Side-chain edits in a minibinder against a MoaD/ThiS family protein

An arginine projects from a strand of the target, a MoaD/ThiS family protein from the Terrabacteria group, placing a positive charge beside a patch of nonpolar side chains. An 89-residue minibinder is modelled against this site. All structures here are computed, and changes in binding are judged by prediction, with nothing measured at the bench.

Target sequence: MSRVRIPPTLRAETAGEREVEASGRTVRELLDDLMGRFPALRGQLLEDDDLAPFVNVYVEGEDVRTRDGLDTPVDERSQVILLPAMAGG

Starting binder: SLLEKAYKKYGDNFEDSADAIVYLYLRKKKGKFDVNDVKKEHLKLMSKVSKEVFEEYVREYFGNYFSKKEIKEIADVFEKVTKEYLKEQ

Folding the sequences together gives this model.
């Protein structure tokens, strides 16, 4: 299972958990697993079946938007960090 | 604890602003460091925080994602960006 760090803005949706384990071989599958256990996350993580613009996902230190997005591969040792959008750009 | 005092003093924005520094570090590792990628309010808040409090935050909430060496490097980014922010005020 992959370890997913939950940012402060989403902790209410994960019952206060700061870190959650999730199963999947892609970011999409990990987020689907999380949303299956914490349904309130869906509106925060996805917008029209794509990654919401106000959340960033890092896999092994790389922003998935610079990779394959939700199709970015993960394995059981992957460390996934959810960060809020930092604005600006 | 130091973290409890910081959370009480700075409120909900403390963790978001600390996470912005971690974001800058992740960008730096990919050769894309730019302090303008984060809101200035994050730098302002972090400039009021000691390096010790920031390091404790990173150890507590990112310790499973970064080595001790990397945590030191994140703290160096914190010190650099807060020092530059203060110079420019």
């Amino acid at each position: 299972m992959s370890r997913v760090r939950i940012p402060p803005t989403l902790r209410a949706e994960t019952a206060g958990e700061r870190e959650v384990e999730a199963s999947g071989r892609t970011v999409r599958e990990l987020l689907d697993d999380l949303m299956g256990r914490f349904p309130a996350l869906r509106g925060q993580l996805l917008e029209d079946d794509d990654l919401a613009p106000f959340v960033n996902v890092y896999v092994e230190g790389e922003d998935v938007r610079t990779r394959d997005g939700l199709d970015t591969p993960v394995d059981e040792r992957s460390q996934v960090i959810l960060l809020p959008a930092m604005a600006g750009g | 604890s130091l973290l409890e005092k910081a959370y009480k003093k700075y409120g909900d924005n403390f963790e978001d602003s600390a996470d912005a520094i971690v974001y800058l570090y992740l960008r730096k590792k990919k050769g894309k460091f730019d302090v303008n990628d984060v809101k200035k309010e994050h730098l302002k808040l972090m400039s009021k925080v000691s390096k010790e409090v920031f390091e404790e935050y990173v150890r507590e909430y990112f310790g499973n994602y970064f080595s001790k060496k990397e945590i030191k490097e994140i703290a160096d980014v914190f010190e650099k960006v807060t020092k530059e922010y203060l110079k420019e005020q």

The binder meets the target with helix 2, helix 4 and the loop that follows. Each mutant is made from the template, meaning the best design so far, and its edits carry forward only if it becomes the new template.

F to M at position 66, in the binder's loop, is predicted to weaken binding. Phenylalanine rests against the target's I81, whereas the methionine mutant cannot be placed reliably on the target. A flexible chain may be a poor substitute for the rigid ring.

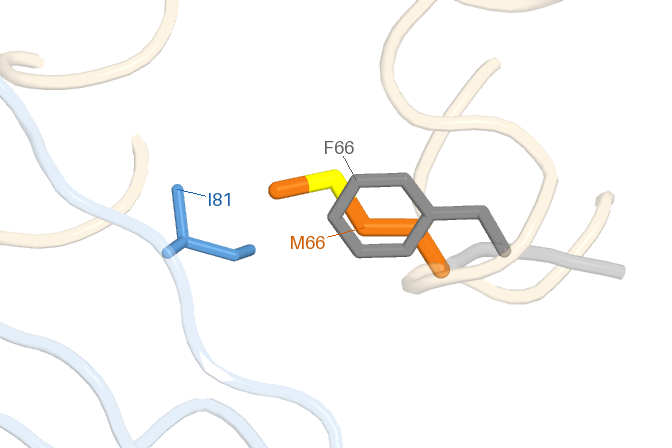
F to M at position 66 beside target I81, with the old side chain gray, the new one orange and the target blue. These views use one predicted model apiece and draw its polar contacts as dashes; only those that persist from model to model count as bonds in the text.

With K to R at position 30, on helix 2, predicted binding is about the same. Both side chains lie against the target's E62 and form a salt bridge with it, so either positive group seems to serve. The template keeps lysine.

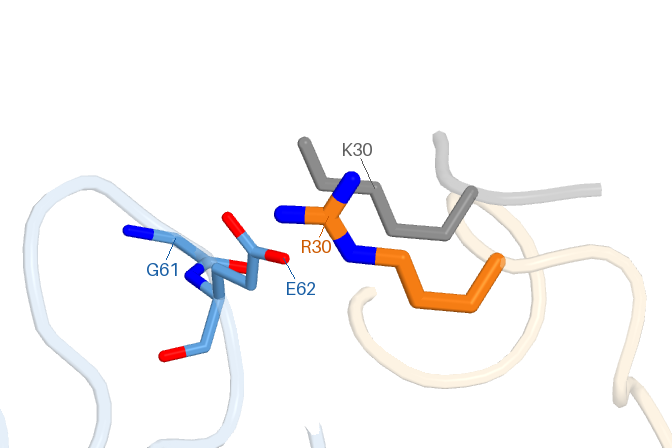
K to R at position 30, with target G61 and E62.

A mutant with Y to T at position 23 and Y to E at position 65 is predicted to bind worse. In the template, Y23 on helix 2 covers target Y58 and M86. The loop's Y65 lies against target R5, E19, Q79 and I81, hydrogen bonding to E19 and the R5 backbone. The mutant has no dependable placement, and the loss of either ring could be responsible.

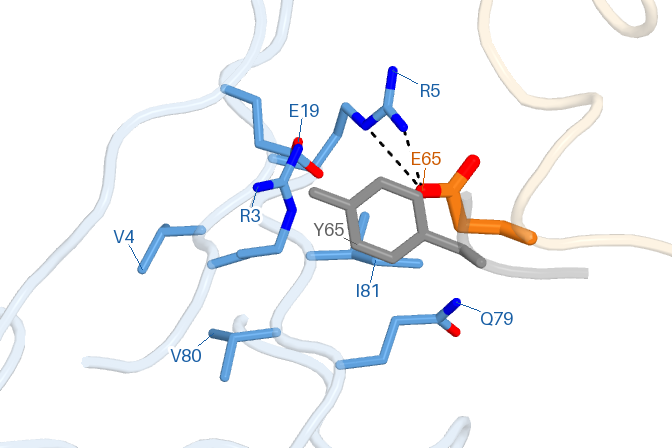
Y to E at position 65, among target R5, E19, Q79 and I81.

Pairing E to Y at position 15 with Y to D at position 65 comes out behind in the prediction. The binder's E15, on helix 2, touches target P8 and forms a salt bridge with R11. Tyrosine lacks the charge for that bridge, while aspartate at 65 would put an acid near target E19. Both explanations are tentative, since the modelled complex is uncertain.

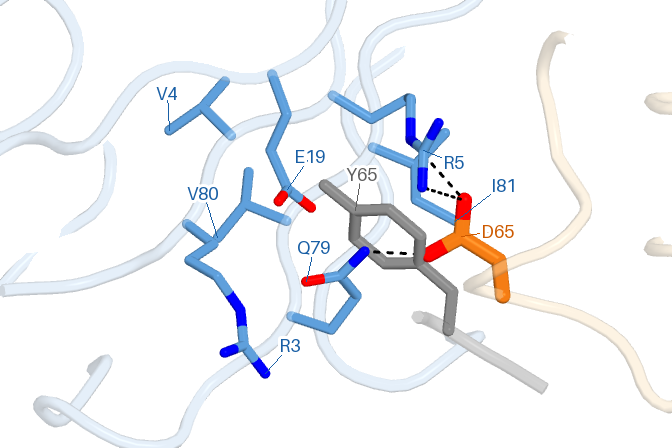
Y to D at position 65, with target R5, E19 and I81.

With D to I at position 16 and Y to F at position 65, predicted binding is much stronger. On helix 2, aspartate only grazes target T9 and P84, while isoleucine settles against T9. Phenylalanine gives up tyrosine's hydrogen bonds but keeps its packing partners and adds target R3 and V4. The binder's D19 also gains contact with target P84. Nonpolar packing plausibly suits both sites, though the shares of the two edits cannot be separated. This mutant becomes the template.

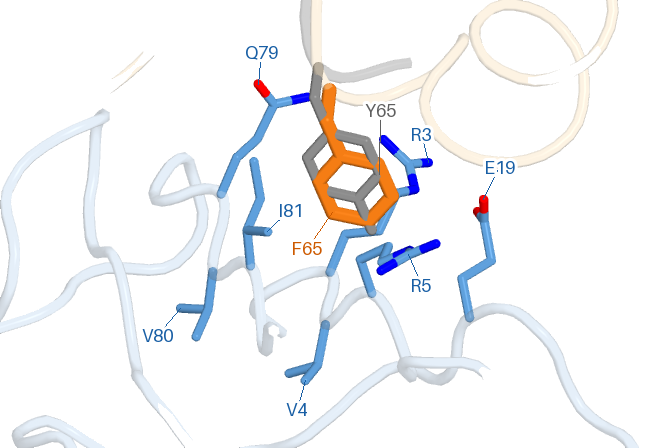
Y to F at position 65, with target R3, V4, R5, E19, Q79 and I81.

I to F at position 16, together with F to Q at position 65, is predicted to weaken binding greatly. The ring at 16 meets target P84 in place of T9. Glutamine still touches target R5 and I81 and makes hydrogen bonds with E19 and Q79, but no longer packs against R3 or V4. The binder's N64 also loses its packing with R3. The polar links apparently fail to repay what is lost.

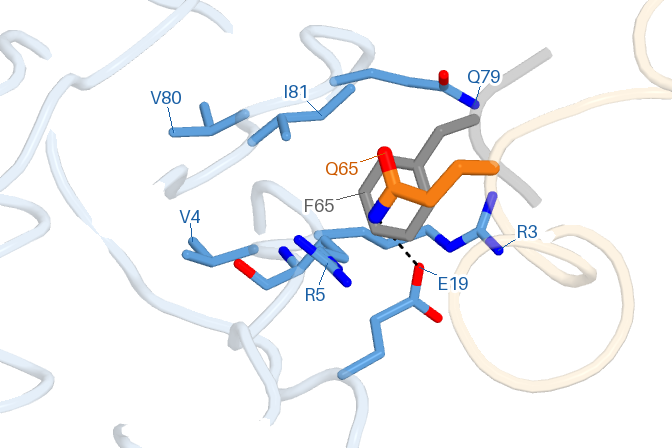
F to Q at position 65, with target R3, R5, E19 and Q79.

The mutant carrying V to L at position 38 and F to Y at position 65 is predicted to bind far worse. Residue 38, in a binder loop, only brushes target M86 in either form. Tyrosine regains its hydrogen bonds to target E19 and the R5 backbone but loses V4. Its hydroxyl may keep the ring from seating as well, although an effect of the leucine cannot be excluded.

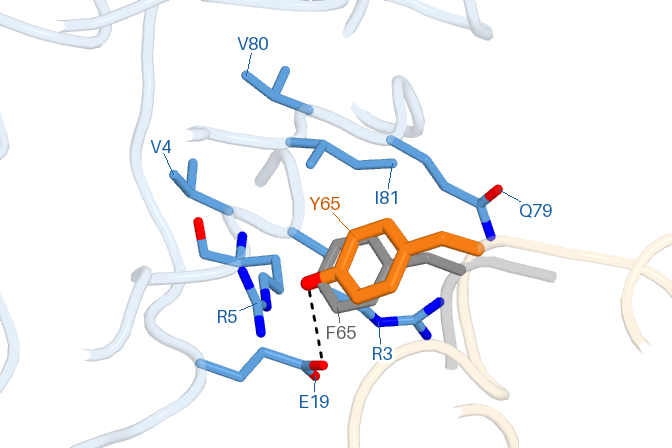
F to Y at position 65, with target V4, R5 and E19.

D to M at position 12, on helix 2, is predicted to strengthen binding. Aspartate has no lasting contact with the target, while methionine reaches P8 and T9 in a target loop. A long nonpolar chain probably suits the proline ring and the threonine methyl group. The binder's N64 also gains a backbone hydrogen bond with target R3. M12 joins the template.

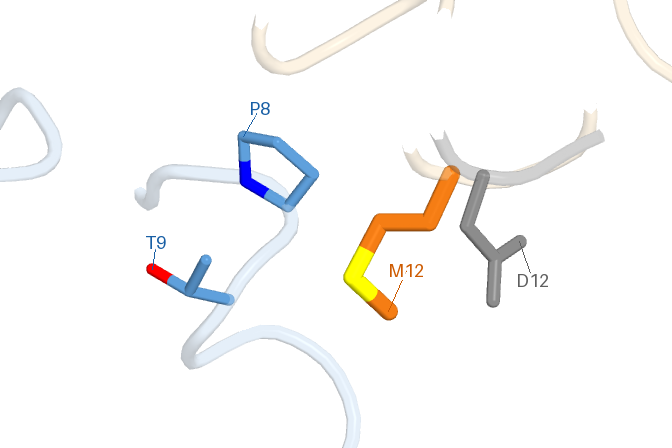
D to M at position 12, beside target P8 and T9.

L to V at position 26, on helix 2, comes out far behind in the prediction. Both residues touch target Y58, so the local contacts do not explain the drop. Valine is shorter and less favorable in a helix, which may shift the fit. Farther away, binder E60 loses its packing against target R18 and binder N64 its backbone bond with R3, though binder Y61 gains a hydrogen bond to R18.

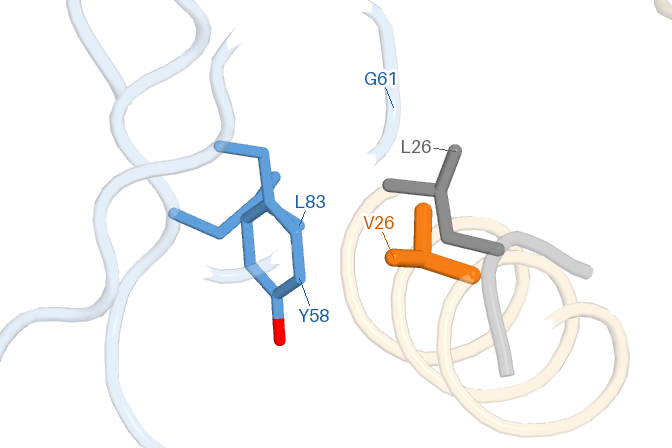
L to V at position 26, with target Y58, G61 and L83.

After A to E at position 20 and F to Y at position 65, predicted binding is much weaker. Glutamate on helix 2 touches target M86 as alanine does, but brings a charge to a nonpolar neighbor. Tyrosine hydrogen bonds to target E19 while losing R3 and V4. Binder D19 also parts from target P84, and binder E60 from target R18. Despite new polar contacts elsewhere, either edit may disturb the wider fit.

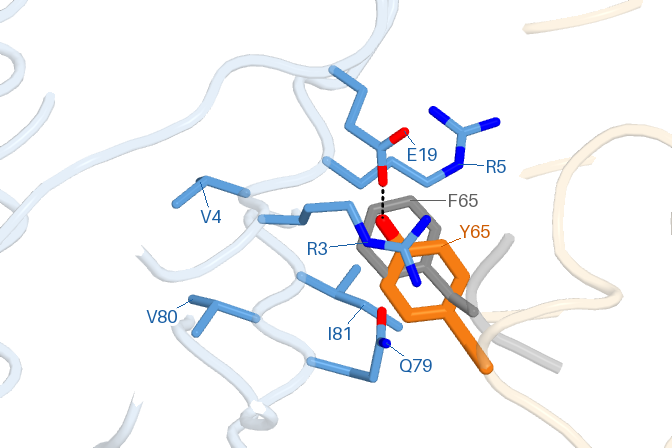
F to Y at position 65, with target R3, V4, E19 and I81.

Combining D to G at position 19 with K to A at position 30 is predicted to weaken binding sharply. The binder's D19, on helix 2, forms a salt bridge with target R5, the arginine beside the nonpolar patch, and lies against L83 and P84. Glycine keeps none of this and merely skims target M86, while alanine at 30 loses target E62. Binder contacts with target R11 and R18 also fall away. The missing bridge is a likely cause, though this pair does not isolate it.

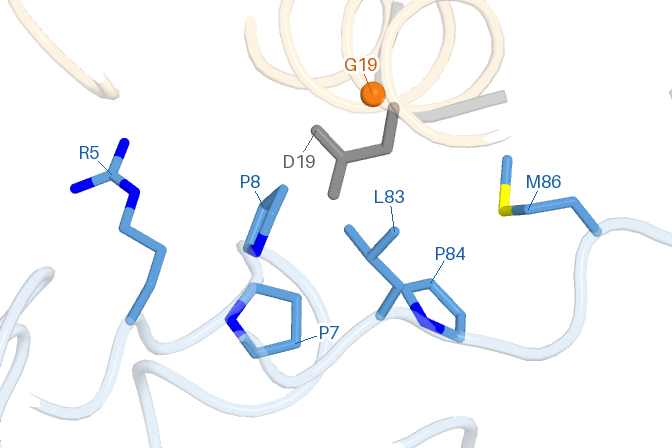
D to G at position 19, with target R5, L83, P84 and M86.

F to W at position 65 gives a mutant that is predicted to bind worse. Tryptophan keeps all of phenylalanine's partners and adds hydrogen bonds, including to the backbone of target R3 and V80, while binder N64 stops packing against target E19. These contacts offer no clear explanation, but the larger ring may crowd the loop.

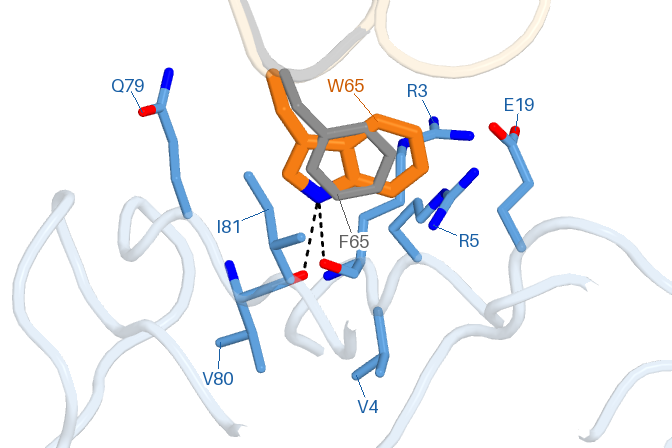
F to W at position 65, with target R3, E19, Q79 and V80.

A to G at position 20 with Y to M at position 23 comes out ahead in the prediction. Glycine has less contact with target M86 than alanine does. Methionine keeps the ring's contacts with target L83 and M86 but lets go of Y58, and binder I16 now reaches target P84. Less bulk may let helix 2 settle more comfortably, though neither edit is tested alone. Both enter the template.

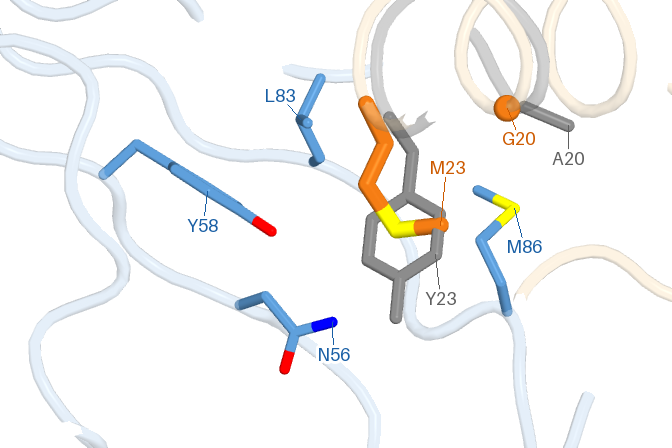
Y to M at position 23 and A to G at position 20, with target Y58, L83 and M86.

With E to M at position 15 and D to I at position 19, predicted binding is far weaker. The edits remove the acids that pair with target R11 and R5, and no reliable complex emerges. Nonpolar replacements would presumably leave those arginines without their countercharges.

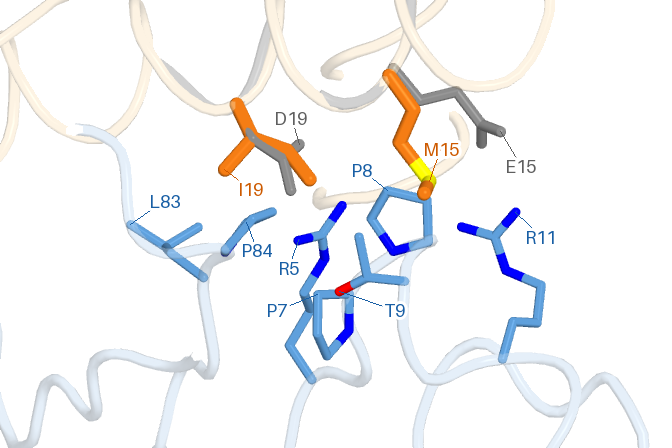
D to I at position 19 and E to M at position 15, overlaid on the template's pose, with target R5, P8, R11 and L83.

V to N at position 38 plus E to D at position 60 comes out far behind in the prediction. Binder V38 only grazes target M86, whereas E60 on helix 4 lies along target R18 and forms a salt bridge with it. The mutant's placement is uncertain. Aspartate may be too short for the bridge, or asparagine may unsettle the binder's own loop.

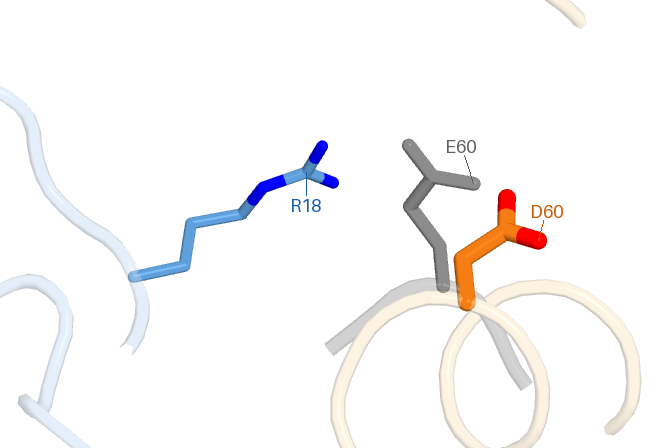
E to D at position 60, overlaid on the template's pose, beside target R18.

D to Q at position 19 is predicted to bind far worse. Aspartate pairs with target R5 and fits against L83 and P84, while the longer, neutral glutamine yields no trustworthy arrangement. This edit stands alone, so it points to the aspartate's charge, its compact size or both as important.

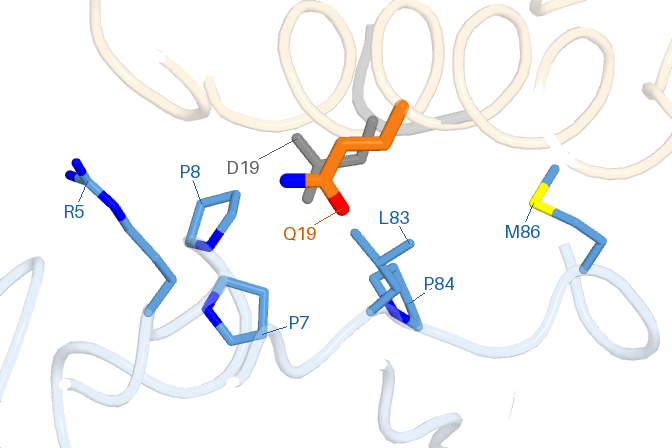
D to Q at position 19, with target R5, L83 and P84.

The best design overall carries D to M at position 12, D to I at position 16, A to G at position 20, Y to M at position 23 and Y to F at position 65. Its predicted binding is much stronger than that of the start, and its interface is modelled with confidence.

Final binder: SLLEKAYKKYGMNFEISADGIVMLYLRKKKGKFDVNDVKKEHLKLMSKVSKEVFEEYVREYFGNFFSKKEIKEIADVFEKVTKEYLKEQ

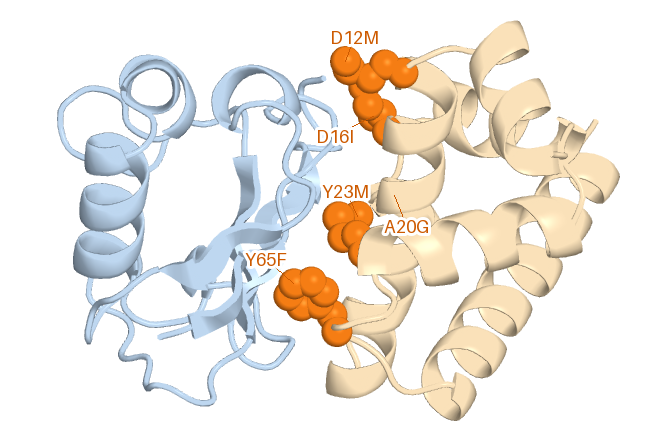
The final complex, with the target pale blue, the binder pale orange and the side chains that differ from the start as orange spheres.

Against this target, the predictions favor acids facing its arginines, with nonpolar packing around them. The clearest case is binder D19 against target R5. Binder E15 against target R11 and binder E60 against target R18 follow the pattern, though they are tested only in paired edits. Along helix 2, the favored residues are methionine at 12 and isoleucine at 16 over target P8, T9 and P84, glycine at 20 together with methionine at 23 near L83 and M86, and leucine at 26 against Y58. Position 30 accepts lysine or arginine. In the binder's loop, phenylalanine is preferred at both 65 and 66, beside target I81.

The predictions argue against removing the aspartate at 19, shortening 26 to valine or trading the ring at 66 for methionine. They also disfavor tryptophan at 65, and every mutant that introduces a polar group there falls behind, even when it gains hydrogen bonds.